Client: My target is a DUF4440 domain-containing protein. Where does the nanobody sit on it?

Consultant: The modelled site spans helices, strands and loops, mixing hydrophobic side chains with acidic and other polar ones. Every structure and outcome here is computed, with no measurement behind it.

Client: The target sequence is: MKKINLLVLMLTLMFSTVSNAEQAVFKPVQELFSAMSAVDHKKMRTVVTEDFQLLEDGEDWSLNDLINVVQRSKYSRRNYFNIIRSEVMGNMAWVSYWNKATFHMDDKQGEVVWLESAVMIKQGNQWKIKMLHSTKIKTEDLPENIVLTEYTQ

The starting nanobody is: EVQLVESGGRLVRTGGSLRLSCAASGFTFSRYAMGWFRQAPGKEREVVAAINKSGGTSTHASFVKGRFTISRDNAKNTVYLQMNSLKPEDTAVYYCAALPWFITKLPFLIAYWGQGTQVTVSS

Backbone model:
Amino acid sequence: MKKINLLVLMLTLMFSTVSNAEQAVFKPVQELFSAMSAVDHKKMRTVVTEDFQLLEDGEDWSLNDLINVVQRSKYSRRNYFNIIRSEVMGNMAWVSYWNKATFHMDDKQGEVVWLESAVMIKQGNQWKIKMLHSTKIKTEDLPENIVLTEYTQ
Amino acid sequence: EVQLVESGGRLVRTGGSLRLSCAASGFTFSRYAMGWFRQAPGKEREVVAAINKSGGTSTHASFVKGRFTISRDNAKNTVYLQMNSLKPEDTAVYYCAALPWFITKLPFLIAYWGQGTQVTVSS
Repeated sequence: MKKINLLVLMLTLMFSTVSNAEQAVFKPVQELFSAMSAVDHKKMRTVVTEDFQLLEDGEDWSLNDLINVVQRSKYSRRNYFNIIRSEVMGNMAWVSYWNKATFHMDDKQGEVVWLESAVMIKQGNQWKIKMLHSTKIKTEDLPENIVLTEYTQ
Repeated sequence: EVQLVESGGRLVRTGGSLRLSCAASGFTFSRYAMGWFRQAPGKEREVVAAINKSGGTSTHASFVKGRFTISRDNAKNTVYLQMNSLKPEDTAVYYCAALPWFITKLPFLIAYWGQGTQVTVSS
């Protein structure tokens, strides 16, 4: 009886550890998009590597390129994510995910959806984004059966 | 301080051609994707074409496929719309826009618009 219960507990802890590792790898992505919505350029710099690269719409962007176009606007933006897959390989990791942004201004609203991937590097105790690749998707092509979760903070 | 000034709109006959220009100032033009939009009387403003910051990738609305071509010259801070095989349905005010970094067809997200140039296509 007790040996069987201990084995079940150990398996439960193993599954919990894997889930926590995936969340730790993904958190800098969530923080980057939250910082962009807040126009917090200092926070944006802290969650990426010095050599950060963004690939979007056939173009190659540095962090400074991104910061220069992240500015105050009349609309608010919120981001919702669904992790597809991730893998940790030592001090490197990668994650693929859906990213939906909702935009609001007065009585107007809209959505933009991306399918994205990121390469993560662990520096000290912190995961940072080394590369992000973003592909814009038609809203109707977003799978209906996935759960998109908002990151707040 | 940001200015987008369209030019080249005029009256043309069905089947004719026009080239619209949009001169930009007051921002770093080469860092922005650009778009052309149009608004016919009594209709909502709709996207015609968009082009990324380098000019390497462009998209066009299905209703202008094969007839219109967006292009840009970053040395001149200018975006163009070449309009061929014009139809009466193309009659509208044409607007240039500086797109947000995530490129979108949602007009309310666009902060910078030109004043517009009238294109009229007669039967």

Consultant: Numbering runs sequentially along each chain, with no antibody scheme. Each variant is compared with the parent sequence, meaning the best design so far.

Client: What does A111Q do in the binder's CDR3?

Consultant: It comes out ahead in the prediction and joins the parent sequence. Alanine has no lasting contact, while glutamine just reaches the target's Q71 and R72. The benefit may be indirect: binder R31 gains a salt bridge to target D65, and binder Y32 settles against target V69.

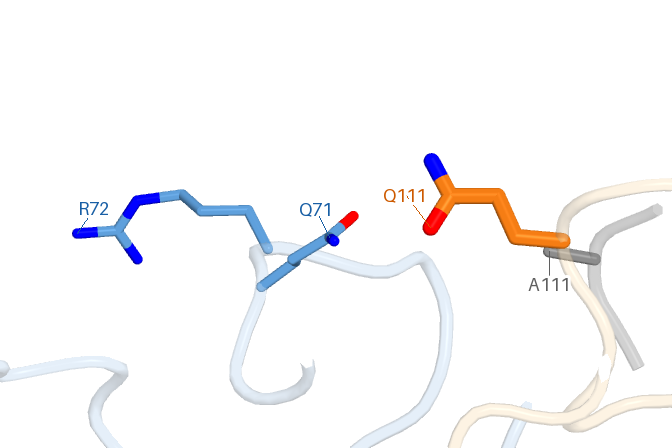
A111Q is shown near target Q71 and R72, with the old side chain gray, the new one orange and target residues blue. Dashes in these pictures mark polar contacts in a single prediction; the text follows the consensus of the predictions, so the two can differ.

Client: What about W101L, in the same loop?

Consultant: It is predicted to weaken binding greatly. Tryptophan rests on a hydrophobic patch formed by the target's M36, L66, V69 and V70. With leucine, the binder cannot be placed reliably, which suggests that hydrophobicity without a broad ring is insufficient.

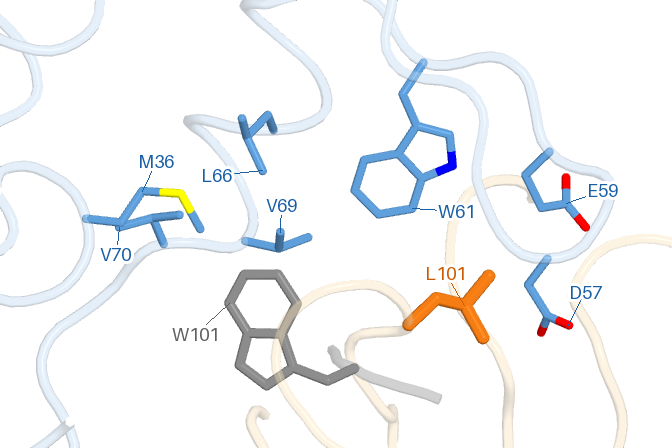
W101L is shown with target residues including M36, L66, V69 and V70.

Client: And leucine further along CDR3, F108L?

Consultant: That falls far behind in the prediction. Phenylalanine lies against the target's Y75, F103, M105, K108 and Q109, and the variant has no dependable binding arrangement. Leucine probably cannot cover so wide a surface.

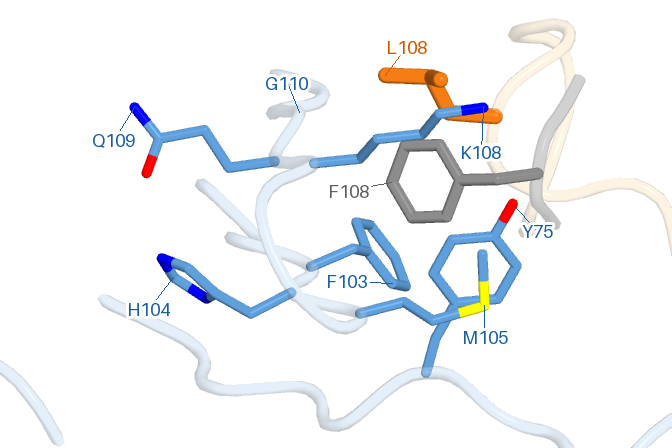
F108L appears beside target Y75, F103, M105, K108 and Q109.

Client: How does F102H+L106M+F108M fare?

Consultant: It is computed to be highly unfavorable. In the parent sequence, F102 touches target D57 and hydrogen-bonds through its backbone to target K136, while L106 meets target F103 and G110. With these and F108 replaced, the binder's placement is uncertain, and no single mutation can be blamed.

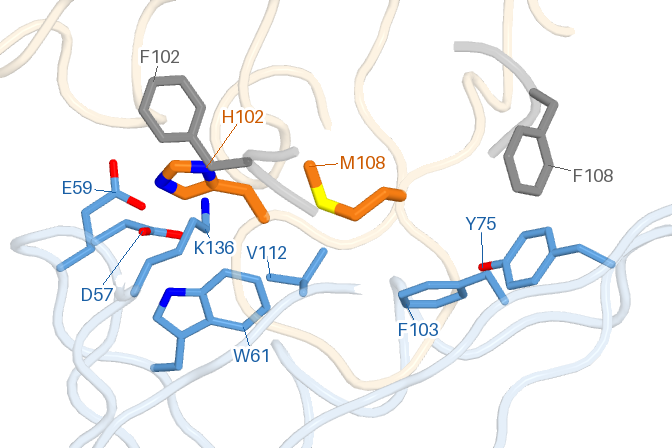
F108M and F102H are overlaid on the parent's pose near target D57, Y75, F103 and K136.

Client: What happens with Y32S in CDR1?

Consultant: Predicted binding weakens sharply. Tyrosine leans on the target's V69 and hydrogen-bonds to its Q71. Serine keeps neither contact, presumably because its hydroxyl lacks the ring's reach.

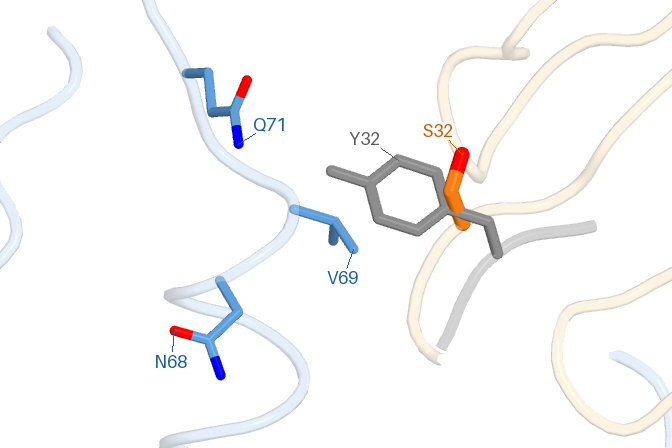
Y32S is shown with target N68, V69 and Q71.

Client: And I103L+L106S+L109W in CDR3?

Consultant: This variant comes out far behind in the prediction. Binder I103 normally contacts target V112, while binder L106 and L109 both lie against target F103. No trustworthy complex emerges after the change. Disrupted hydrophobic packing is plausible, but the mutations' effects cannot be separated.

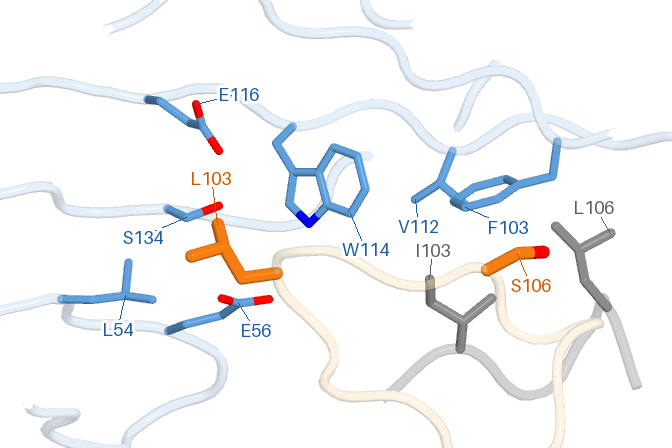
I103L and L106S are laid onto the parent's pose near target F103, V112 and W114.

Client: Does R31K in CDR1 make a difference?

Consultant: It is computed to be unfavorable. Arginine forms a salt bridge with D65 on a target helix, whereas lysine only grazes it, and binder Y32 loses its packing against target V69. Positive charge alone apparently does not preserve the arrangement.

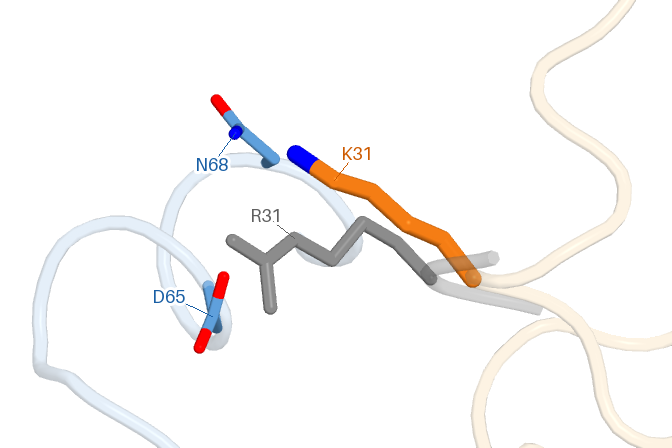
R31K appears next to target D65 and N68.

Client: What about N52G+K53R+L106N, spanning CDR2 and CDR3?

Consultant: Together they are predicted to weaken binding severely. Arginine adds salt bridges to the target's E59 and D65. However, glycine gives up asparagine's hydrogen bond to the target's D57 backbone, and binder position 106 loses hold of target F103 and G110. The losses seem to outweigh the new charge pairs.

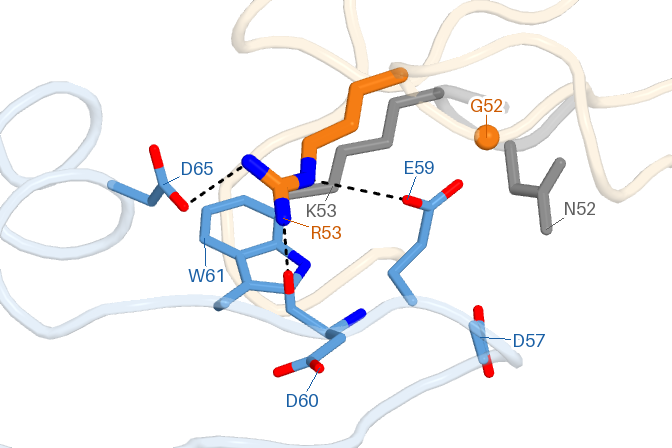
K53R and N52G are shown with target D57, E59, D60, W61 and D65.

Client: How does R31Y+Y32E+N52D compare?

Consultant: It lands far behind in the prediction, with no reliable docking. It replaces the side chains contacting the target's D65, V69 and E59, and introduces negative charges near an acidic surface. Repulsion and lost packing could both contribute.

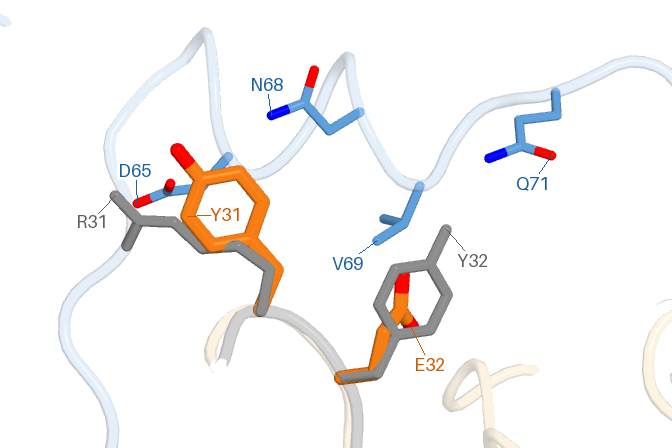
R31Y and Y32E are superimposed on the parent's pose beside target D65, N68, V69 and Q71.

Client: And N52E alone?

Consultant: It is computed to be very unfavorable. Glutamate loses asparagine's contacts with the target's D57 and E59, probably through repulsion. Binder K53 gains salt bridges to those acids, but both K53 and S54 lose their backbone hydrogen bonds to target E59, so the disturbance extends along CDR2.

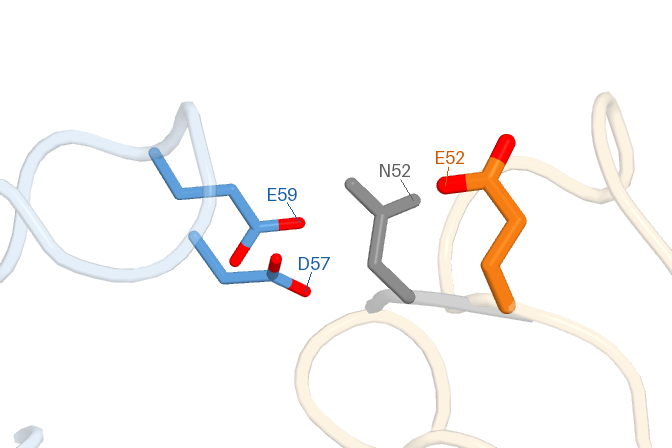
N52E is shown near target D57 and E59.

Client: What does F108H do?

Consultant: Binding is predicted to weaken greatly. Phenylalanine's packing around the target's Y75, F103 and M105 gives way to an unresolved placement. Histidine is aromatic but polar and smaller. Taken with leucine, it suggests that this position needs both a ring and hydrophobicity.

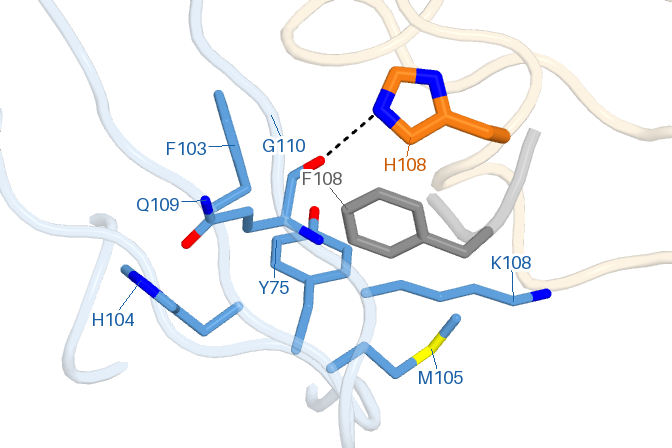
F108H appears with target Y75, F103, M105, K108 and Q109.

Client: How about R31S?

Consultant: R31S is predicted to strengthen binding and enters the parent sequence. Serine trades the salt bridge for hydrogen bonds to the target's D65 and N68. Binder T28 and Y32 also gain contact with N68, although binder N52 loses its bond to target D57. A short polar residue may let CDR1 sit closer to the helix than arginine or lysine does.

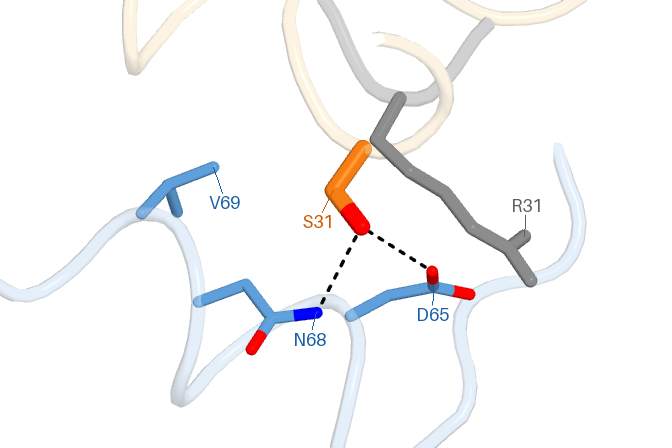
R31S is shown beside target D65, N68 and V69.

Client: What happens with P100L in CDR3?

Consultant: It comes out far behind in the prediction. Proline rests against the target's V69, while the leucine variant finds no convincing bound position. Proline's restricted backbone may help shape the loop.

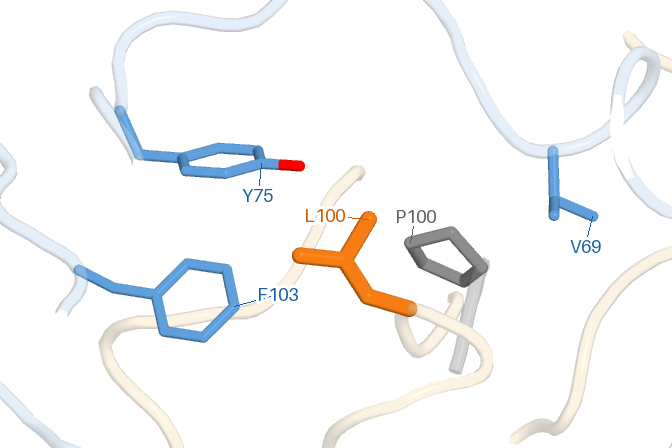
P100L is shown with target V69, Y75 and F103.

Client: And P100M?

Consultant: That is computed to be unfavorable, though less so than leucine. Methionine keeps the contact with target V69, but binder Q111 loses one with target S73. Loop shape may again matter, with flexible methionine easier to accommodate than branched leucine.

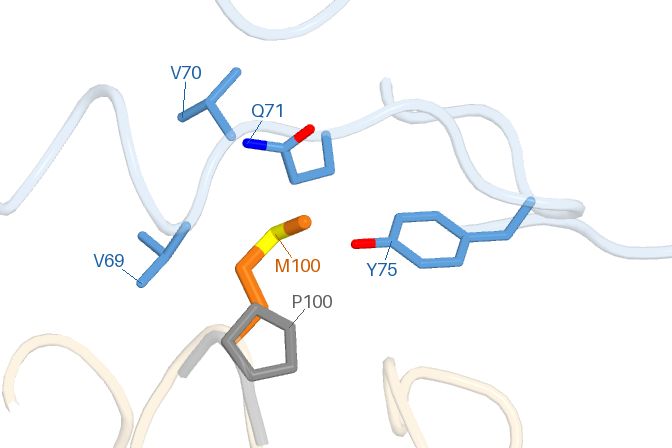
P100M appears near target V69, V70, Q71 and Y75.

Client: How does Y32T fare?

Consultant: It is predicted to weaken binding substantially. Tyrosine now lies against the target's N68 and V69 and hydrogen-bonds to the N68 backbone. Threonine merely brushes V69, and CDR3 contacts rearrange. As with serine, a small hydroxyl-bearing residue seems unable to replace the ring.

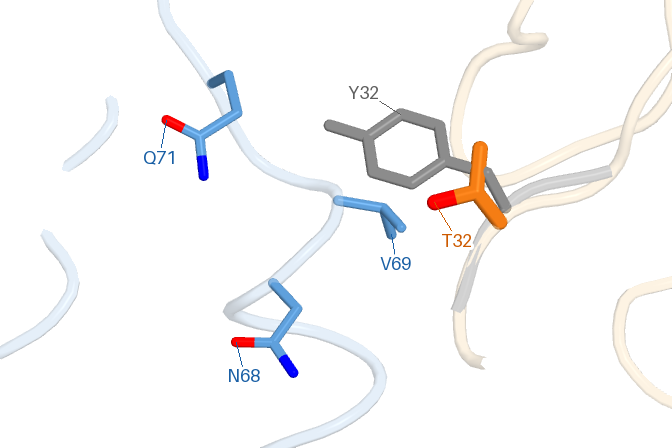
Y32T is shown beside target N68, V69 and Q71.

Client: What about W101F+L106Y+I110A?

Consultant: This variant comes out ahead in the prediction and becomes the parent sequence. Phenylalanine retains tryptophan's contacts with the target's M36, L66 and V69. Tyrosine gives up target F103, keeps G110, and adds packing against E111 and a hydrogen bond to its backbone. Binder position 110 has no persistent contact before or after. The new bond may help, but no mutation can be credited individually.

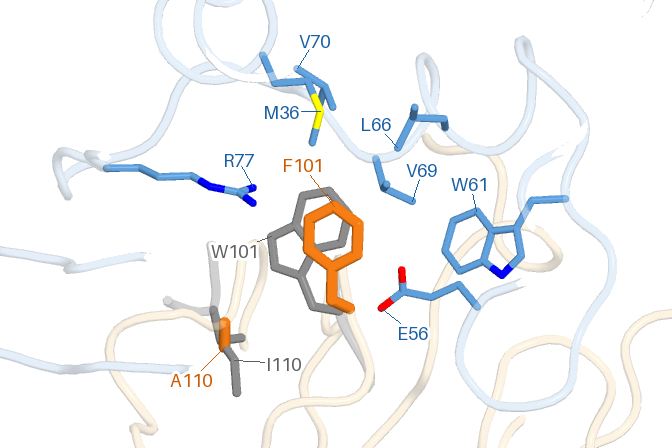
W101F and I110A are shown with target residues including M36, W61, L66 and V69.

Client: And N52K+K53H+F101Y?

Consultant: The combination is computed to be unfavorable. Lysine hydrogen-bonds to the target's D57 backbone, but histidine lacks K53's salt bridge to target D65. Tyrosine leaves the target's M36, L66 and V69 for its Y75, F103 and W114, hydrogen-bonding to R77. The hydroxyl may suit the original patch poorly, though the CDR2 mutations could also be responsible.

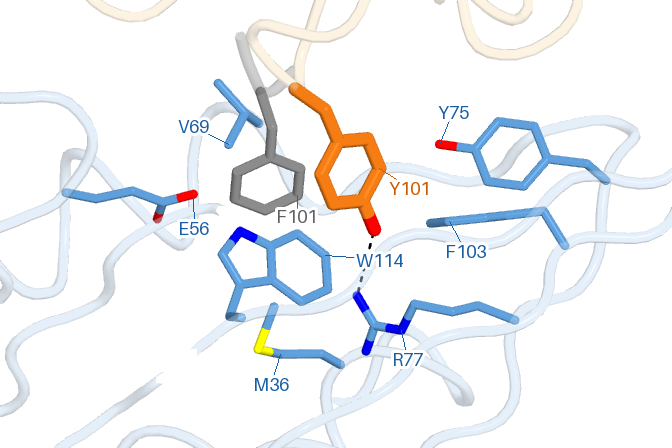
F101Y appears among target M36, V69, Y75, R77, F103 and W114.

Client: What does F101E do?

Consultant: It falls far behind in the prediction, with no credible bound arrangement. The ring covering the target's M36, L66 and V69 becomes a carboxylate, which is probably costly to bury against nonpolar side chains.

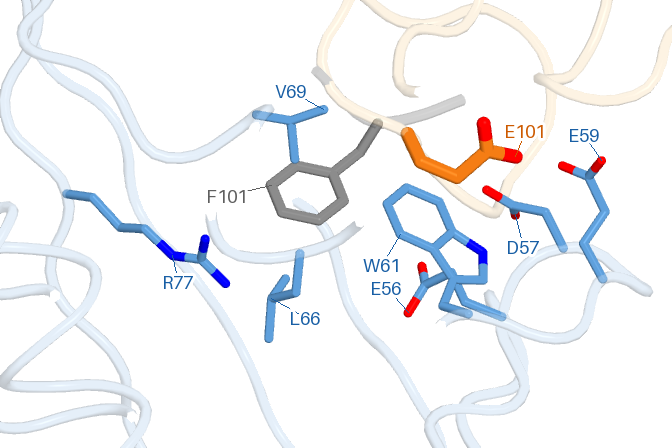
F101E is overlaid on the parent's pose near target E56, W61, L66 and V69.

Client: Which design ranks highest overall?

Consultant: The one carrying R31S+W101F+L106Y+I110A+A111Q. It comes out far ahead of the start in the prediction, with a confidently modelled interface.

Its sequence is: EVQLVESGGRLVRTGGSLRLSCAASGFTFSSYAMGWFRQAPGKEREVVAAINKSGGTSTHASFVKGRFTISRDNAKNTVYLQMNSLKPEDTAVYYCAALPFFITKYPFLAQYWGQGTQVTVSS

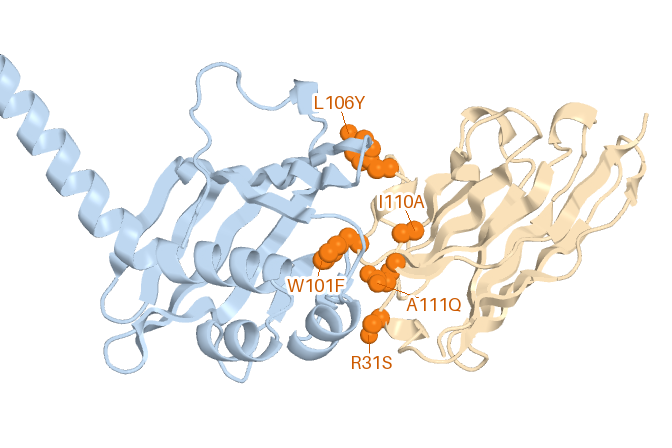
The whole final complex shows the target in pale blue and the binder in pale orange, with side chains that differ from the start as orange spheres.

Client: So what does this target want from a binder?

Consultant: In CDR3, the predictions favor hydrophobic aromatic rings: phenylalanine or tryptophan at 101 against the target's M36, L66 and V69, and phenylalanine at 108 against its Y75, F103 and M105. They also favor proline at 100 and glutamine at 111. Binder F102, I103, Y106 and L109 extend the interface, although their separate contributions are unresolved.

In CDR1, they favor a small hydrogen-bonding serine at 31 and a tyrosine at 32, both facing the target helix around N68. In CDR2, they favor keeping N52, K53 and S54, which together offer hydrogen bonds and a positive charge to the acidic surface around target E59 and D65.

The predictions argue against glutamate at binder positions 52 and 101, leucine at 101 or 108, histidine at 108, small residues at 32, and leucine or methionine at 100. Extra salt bridges are no guarantee of better predicted binding when packing or backbone hydrogen bonds are lost along the way.